# Designing a minibinder against the Lactobacillales NIL domain-containing protein

Target, the NIL domain-containing protein: ALVHNLKDNEVFARLSYVGYTTDEPLIAGLFRDFNVTANILYGNIEILQETPVGSLLVILSGESAQLKAALGTLRDHHVTVELIKGGQSL

Starting binder: NPGDEIIIDLTSEDLEKMSPEELIAFIVKNALDAKKKGKSVTFNFGGIPDGDLADAFFKAVPELAKLLN

All structures and outcomes here are computed predictions, not measurements, and real binding may differ.

## The strand pairing and helix 3

The first step mutates binder Asn44 to Asp in strand 2, where the Asn hydrogen-bonds to target Tyr42 and Asn44 and rests against that tyrosine. Against the starting design, the variant wins on predicted affinity and becomes the running best. Asp makes the same contacts, so they do not explain the gain.

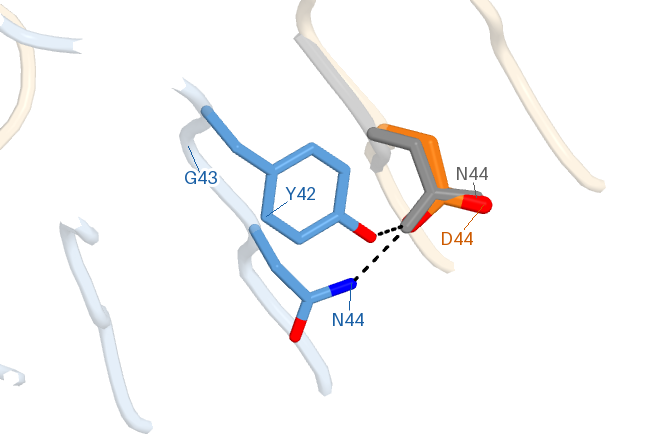
Binder Asn44 to Asp, with the old side chain gray, the new one orange and target Tyr42, Gly43 and Asn44 blue. Each close-up shows one of several predicted models, with close polar atoms joined by dashes; the discussion ignores those that don't recur across predictions.

The next step pairs Phe57 to Tyr with Phe58 to Leu in binder helix 3. Phe57 lies across target Gly43 to Ile45 and Gly54 to Leu56, while Phe58 touches target Leu15, Tyr17, Ile27 and Leu56. As modelled, the pair is a large loss for binding. Tyr57 hydrogen-bonds to the backbone of target Asn44 and Ser55, and Leu58 no longer reaches target Leu15. Burying a hydroxyl or removing a ring could each be costly.

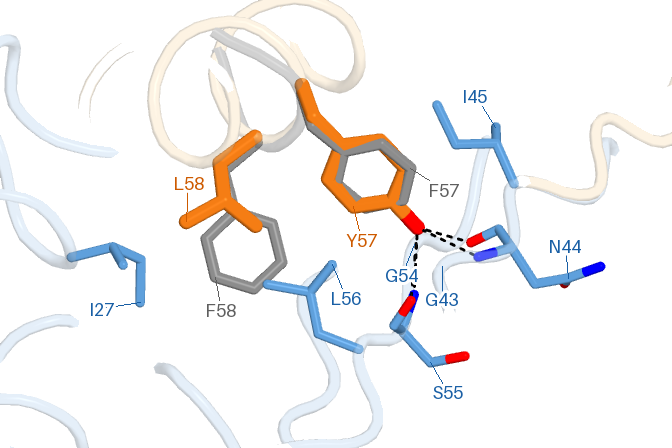
Binder Phe57 to Tyr and Phe58 to Leu, with target Ile27, Asn44, Ser55 and Leu56.

Binder Asp55 to Phe replaces a helix 3 residue that touches target Pro25 to Ile27 and hydrogen-bonds to the backbone of Leu26, Ile27 and Ala28. The variant is predicted to bind far less tightly than the running best. It cannot be placed reliably on the target. A carboxylate suits exposed backbone amides at the start of a helix, and Phe probably fails because it cannot accept those bonds.

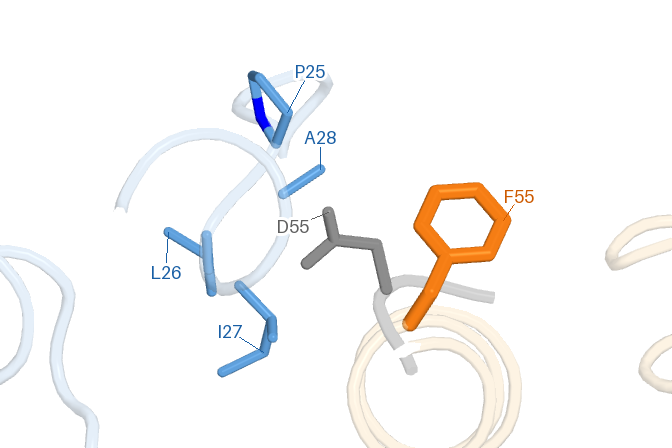
Binder Asp55 to Phe, laid onto the earlier pose, with target Pro25 to Ala28.

Binder Phe45 to Ser, in a loop, comes with Ile48 to Trp, in strand 3. The old residues touch and pair backbones with target Gly43 and Ile40, respectively. With both mutations included, the binder is expected to fall far short of the running best. Ser45 bonds to the backbone of target Ile40 and Leu41, and Trp48 keeps only the backbone pairing. Lost hydrophobic packing or the bulk of Trp may be responsible.

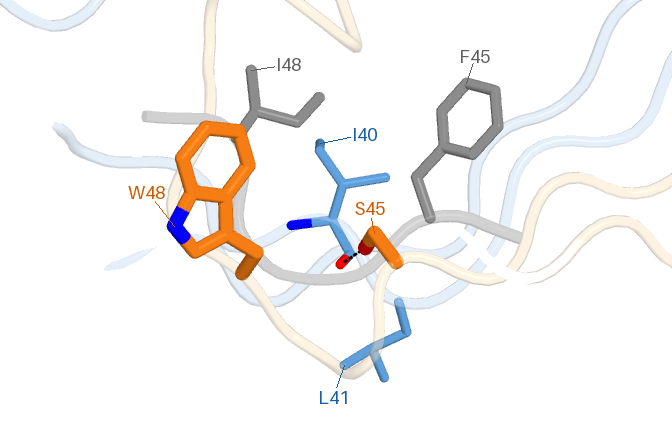
Binder Phe45 to Ser and Ile48 to Trp near target Ile40 and Leu41, with the old binder laid onto the new pose.

Binder Phe45 to Leu changes the same loop residue, which sits against target Gly43. The predicted grip is no tighter or looser than before, and Phe stays. Leu preserves both the packing and the backbone bond, suggesting that a ring is unnecessary here.

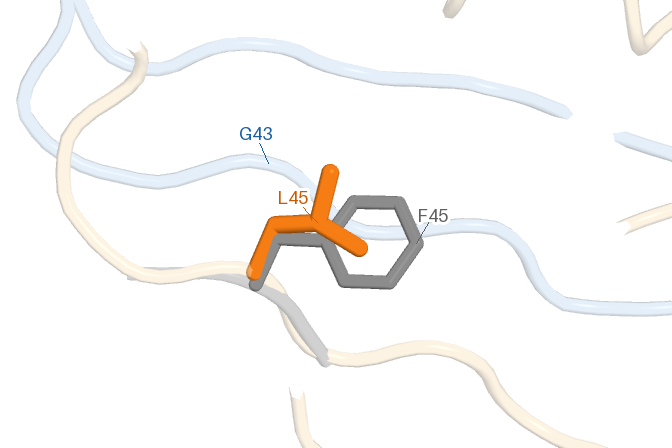
Binder Phe45 to Leu beside target Gly43.

The following step combines binder Pro20 to Lys, in helix 2, with Ile48 to Val. Pro20 has no lasting target contact, while Ile48 leans on and pairs with target Ile40. Against the running best, this variant wins on predicted affinity, and both mutations are carried forward. Lys20 stays off the interface, and Val48 keeps the pairing and adds a backbone bond to target Asn39. Binder Ala31 takes over from binder Ile27 against target Ile45, and binder Lys35 reaches target Ile47 and Glu50. That rearrangement also accompanies the Ser45 and Trp48 pair, so it cannot alone explain the gain. Compact Val may suit the strand, but its effect is not isolated.

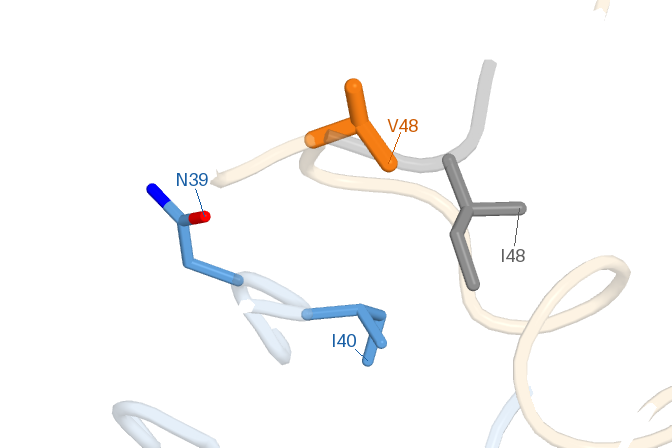
Binder Ile48 to Val near target Asn39 and Ile40, with the old binder laid onto the new pose.

## The flanks at helix 2 and strand 3

Binder Lys35 to Ala is tried with Gly51 to Ala, in helix 3. Lys35 touches target Ile47 and forms a salt bridge with Glu50, while Gly51 only grazes target Ile27 and Ala28. In the predictions, the pair is a non-event for binding, and neither is kept. Ala35 loses the salt bridge but retains the packing, and Ala51 settles against the residues Gly grazed. The bridge may matter little, or the effects may cancel.

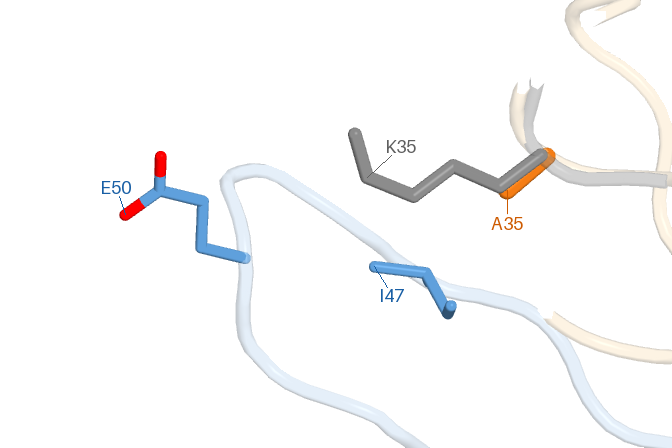
Binder Lys35 to Ala, with target Ile47 and Glu50.

Binder Gly47 to Lys adds a side chain where strand 3 pairs backbones with target Ile40. Taken alone, it is predicted to bind about as tightly as the running best, so Gly remains. Lys lies along target Asn39 and Leu41, perhaps making up for the backbone bond it loses.

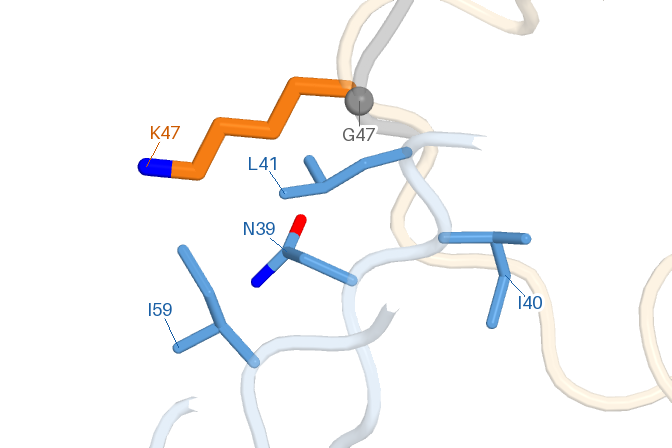
Binder Gly47 to Lys, with target Asn39, Ile40, Leu41 and Ile59.

## Helix 3 and the target's hydrophobic face

This step makes binder Phe58 to Tyr and Lys59 to Gln. Phe58 nestles among target Leu15, Tyr17, Ile27 and Leu56, while Lys59 has no consistent partner. As long as both are included, the binder is expected to underperform the running best by a wide margin. Tyr58 touches only target Tyr17 and Leu26, and Gln59 brushes target Pro25. The hydroxyl plausibly turns the ring out of its nonpolar pocket, though Gln59 may contribute.

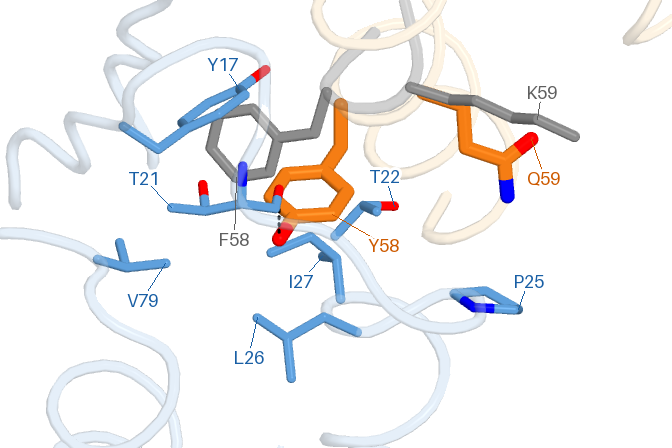
Binder Phe58 to Tyr and Lys59 to Gln, with target Tyr17, Pro25, Leu26 and Ile27.

Binder Pro62 to Asp alters a helix 3 residue resting on target Gly19. The modelled grip is about the same as before, and Pro stays. Asp hydrogen-bonds to target Tyr17 and the backbone of Tyr20, while binder Phe58 loses touch with target Leu15. Lost packing and the cost of stripping water from Asp may offset the new bonds.

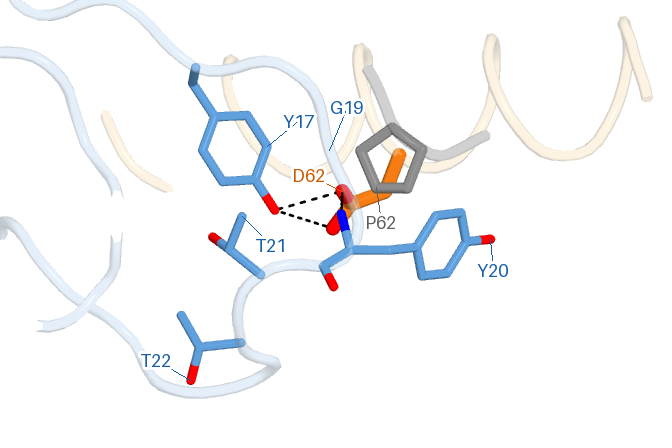
Binder Pro62 to Asp, with target Tyr17, Gly19 and Tyr20.

Next come binder Ala54 to Leu and Phe57 to Val. Ala54 touches target Ile27 and Ile40, and Phe57 spans the target strands bearing Ile45 and Leu56. Against the running best, the variant loses heavily on predicted affinity. Leu54 adds target Leu56, but Val57 reaches only target Ile45. The space left by the ring is a likely cause, possibly alongside crowding at position 54.

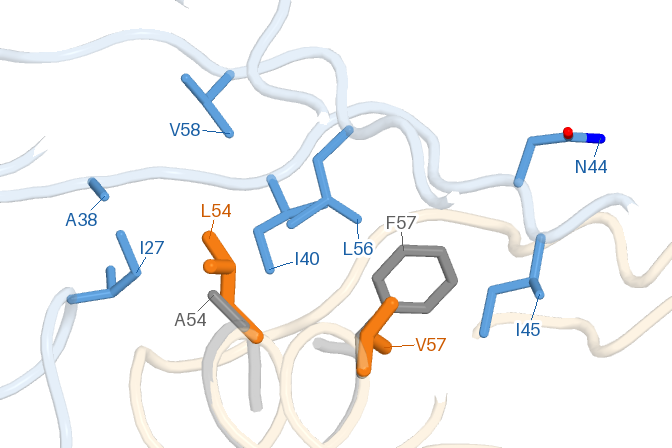
Binder Ala54 to Leu and Phe57 to Val, with target Ile27, Ile40, Ile45 and Leu56.

Binder Asp55 to Asn and Phe57 to Met change both the residue bonded to the backbone of target Leu26 to Ala28 and the ring spanning the target strands. As computed, this is a large loss for binding. Asn55 merely skims target Pro25, while Met57 still touches target Gly43, Ile45 and Leu56 and gains a backbone bond to Tyr17. The lost bonds suggest that position 55 needs its charge, although Met may share the blame.

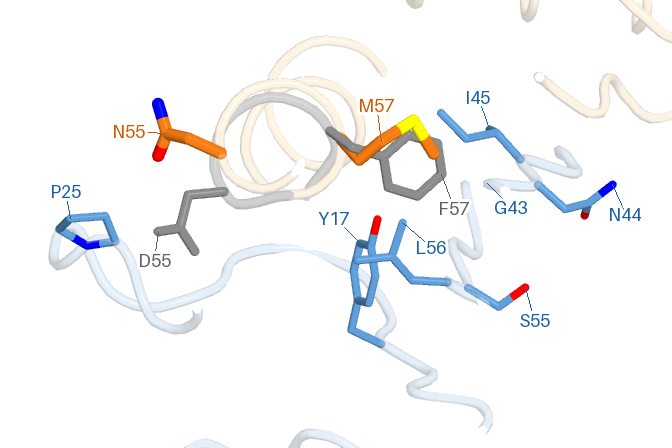
Binder Asp55 to Asn and Phe57 to Met, with target Tyr17, Pro25, Ile45 and Leu56.

## Along the strands and the length of helix 3

Binder Val41 to Leu, in strand 2, is paired with Gly51 to Phe. The Val41 backbone bonds to target Asn44 and Ile45, and Gly51 hardly meets target Ile27 and Ala28. Taken together, the mutations are predicted to give much weaker binding than the running best. Leu41 keeps its bonds, and Phe51 covers target Ile27, Ala28, Phe31 and Thr37, but binder Ser40, Thr42 and Asp55 lose contacts. Extra bulk at either site may unseat its neighbours.

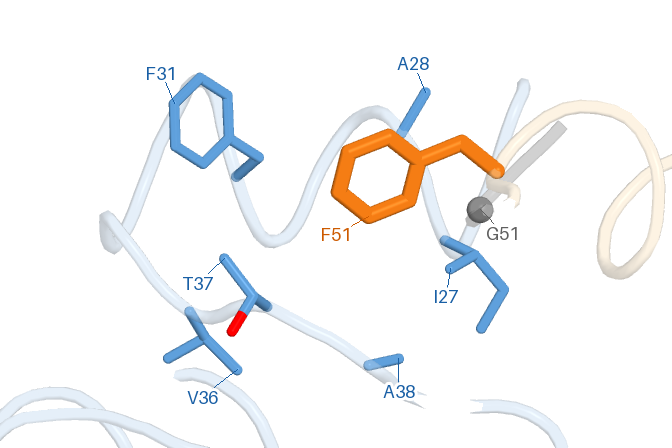
Binder Gly51 to Phe, with target Ile27, Ala28, Phe31 and Thr37.

Binder Gly47 to Met returns to the backbone partner of target Ile40. With Met included, the binder is expected to track the running best closely, and Gly is retained. Met trades the backbone bond for contact with target Asn39, Leu41 and Ile59, apparently an even exchange, as with Lys.

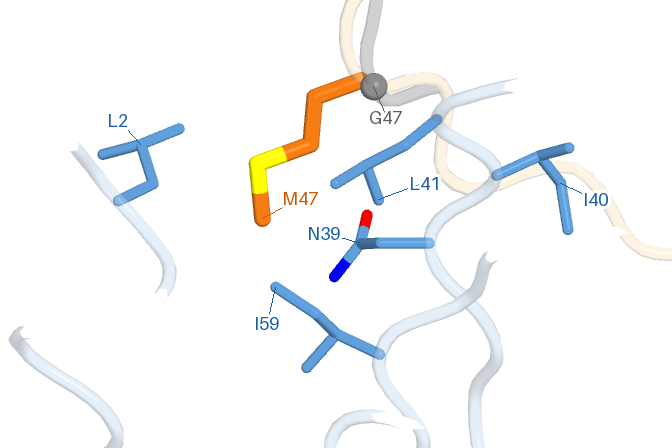
Binder Gly47 to Met, with target Asn39, Ile40, Leu41 and Ile59.

Binder Ala65 to Met lengthens a helix 3 side chain that touches target Pro52. The predicted grip is essentially unchanged, so Ala stays. Met finds no additional partner, which probably explains the tie.

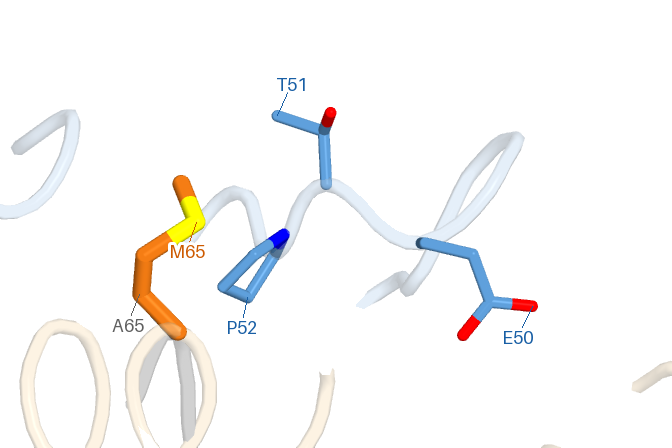
Binder Ala65 to Met, with target Glu50, Thr51 and Pro52.

Binder Ala54 to Ile enlarges the residue facing target Ile27 and Ile40. Against the running best, the variant loses on predicted affinity. Ile reaches target Leu15, Phe31, Ile40 and Leu56, and binder Asp52 gains a salt bridge to target Arg32. However, binder Asp55 loses its contact with target Pro25 and its bond to the Ile27 backbone, suggesting that the bulk displaces this anchor.

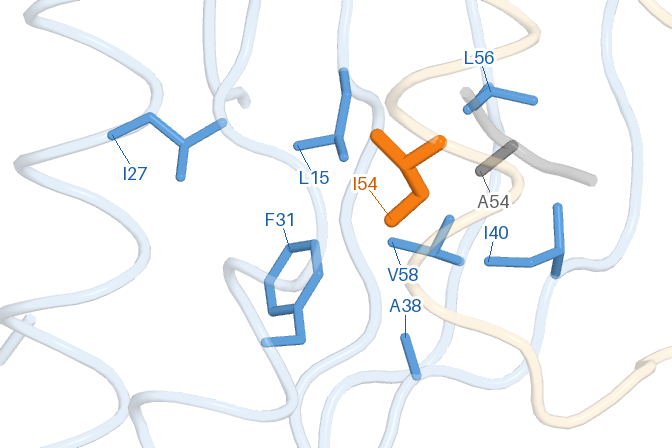
Binder Ala54 to Ile, with target Leu15, Ile27, Phe31, Ile40 and Leu56.

Binder Gly47 to Tyr and Phe57 to Lys alter the backbone partner of target Ile40 and the ring lying over target Ile45 and Leu56. By prediction, the pair is a large loss for binding. The binder shifts position, with Tyr47 against target Ile40 and Leu41 and Lys57 scarcely reaching target Ile45. Since position 47 tolerates other long side chains, a charge on the hydrophobic face is the likelier cause, though it is not tested alone.

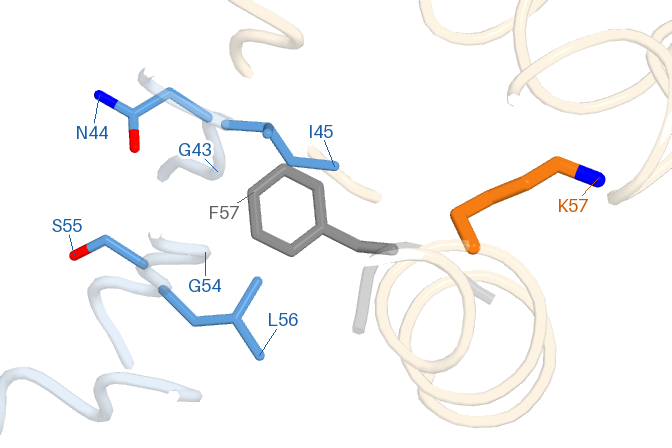
Binder Phe57 to Lys, with target Gly43 to Ile45 and Gly54 to Leu56.

## The whole interface

The overall best design carries Pro20 to Lys, Asn44 to Asp and Ile48 to Val. It is predicted to bind far better than the start, with a confidently modelled interface.

Final binder: NPGDEIIIDLTSEDLEKMSKEELIAFIVKNALDAKKKGKSVTFDFGGVPDGDLADAFFKAVPELAKLLN

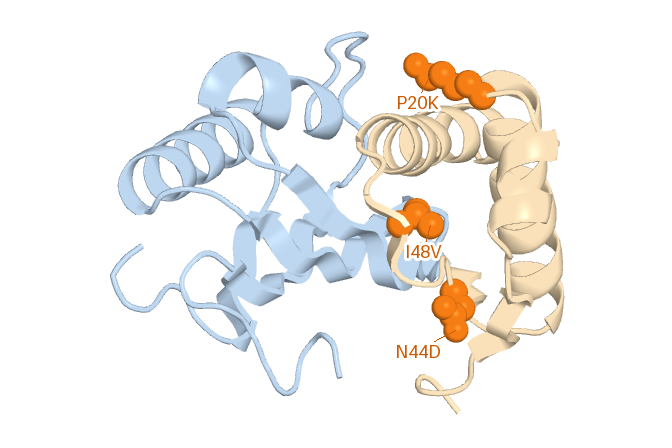
The final complex, with the target pale blue, the binder pale orange and the side chains that differ from the start as orange spheres.

The predictions favor a binder that pairs its backbone, from position 41 to 48, with target Asn39 to Ile45 and lays helix 3 across the neighbouring hydrophobic face. Along the pairing they favor Asp44 and, with Lys20 alongside, Val48. Position 45 accepts Phe or Leu.

On binder helix 3 they favor Asp55 against the backbone of target Leu26 to Ala28, a small Ala54, and Phe at 57 and 58. Every variant replacing either ring fares far worse, although each carries a second mutation. They argue against losing the Asp55 carboxylate, enlarging position 54, putting smaller or more polar residues at 57 or 58, and combining Ser45 with Trp48 or Leu41 with Phe51. Binder positions 47, 62 and 65 tolerate the single mutations tried, but longer side chains or extra contacts there bring no predicted gain.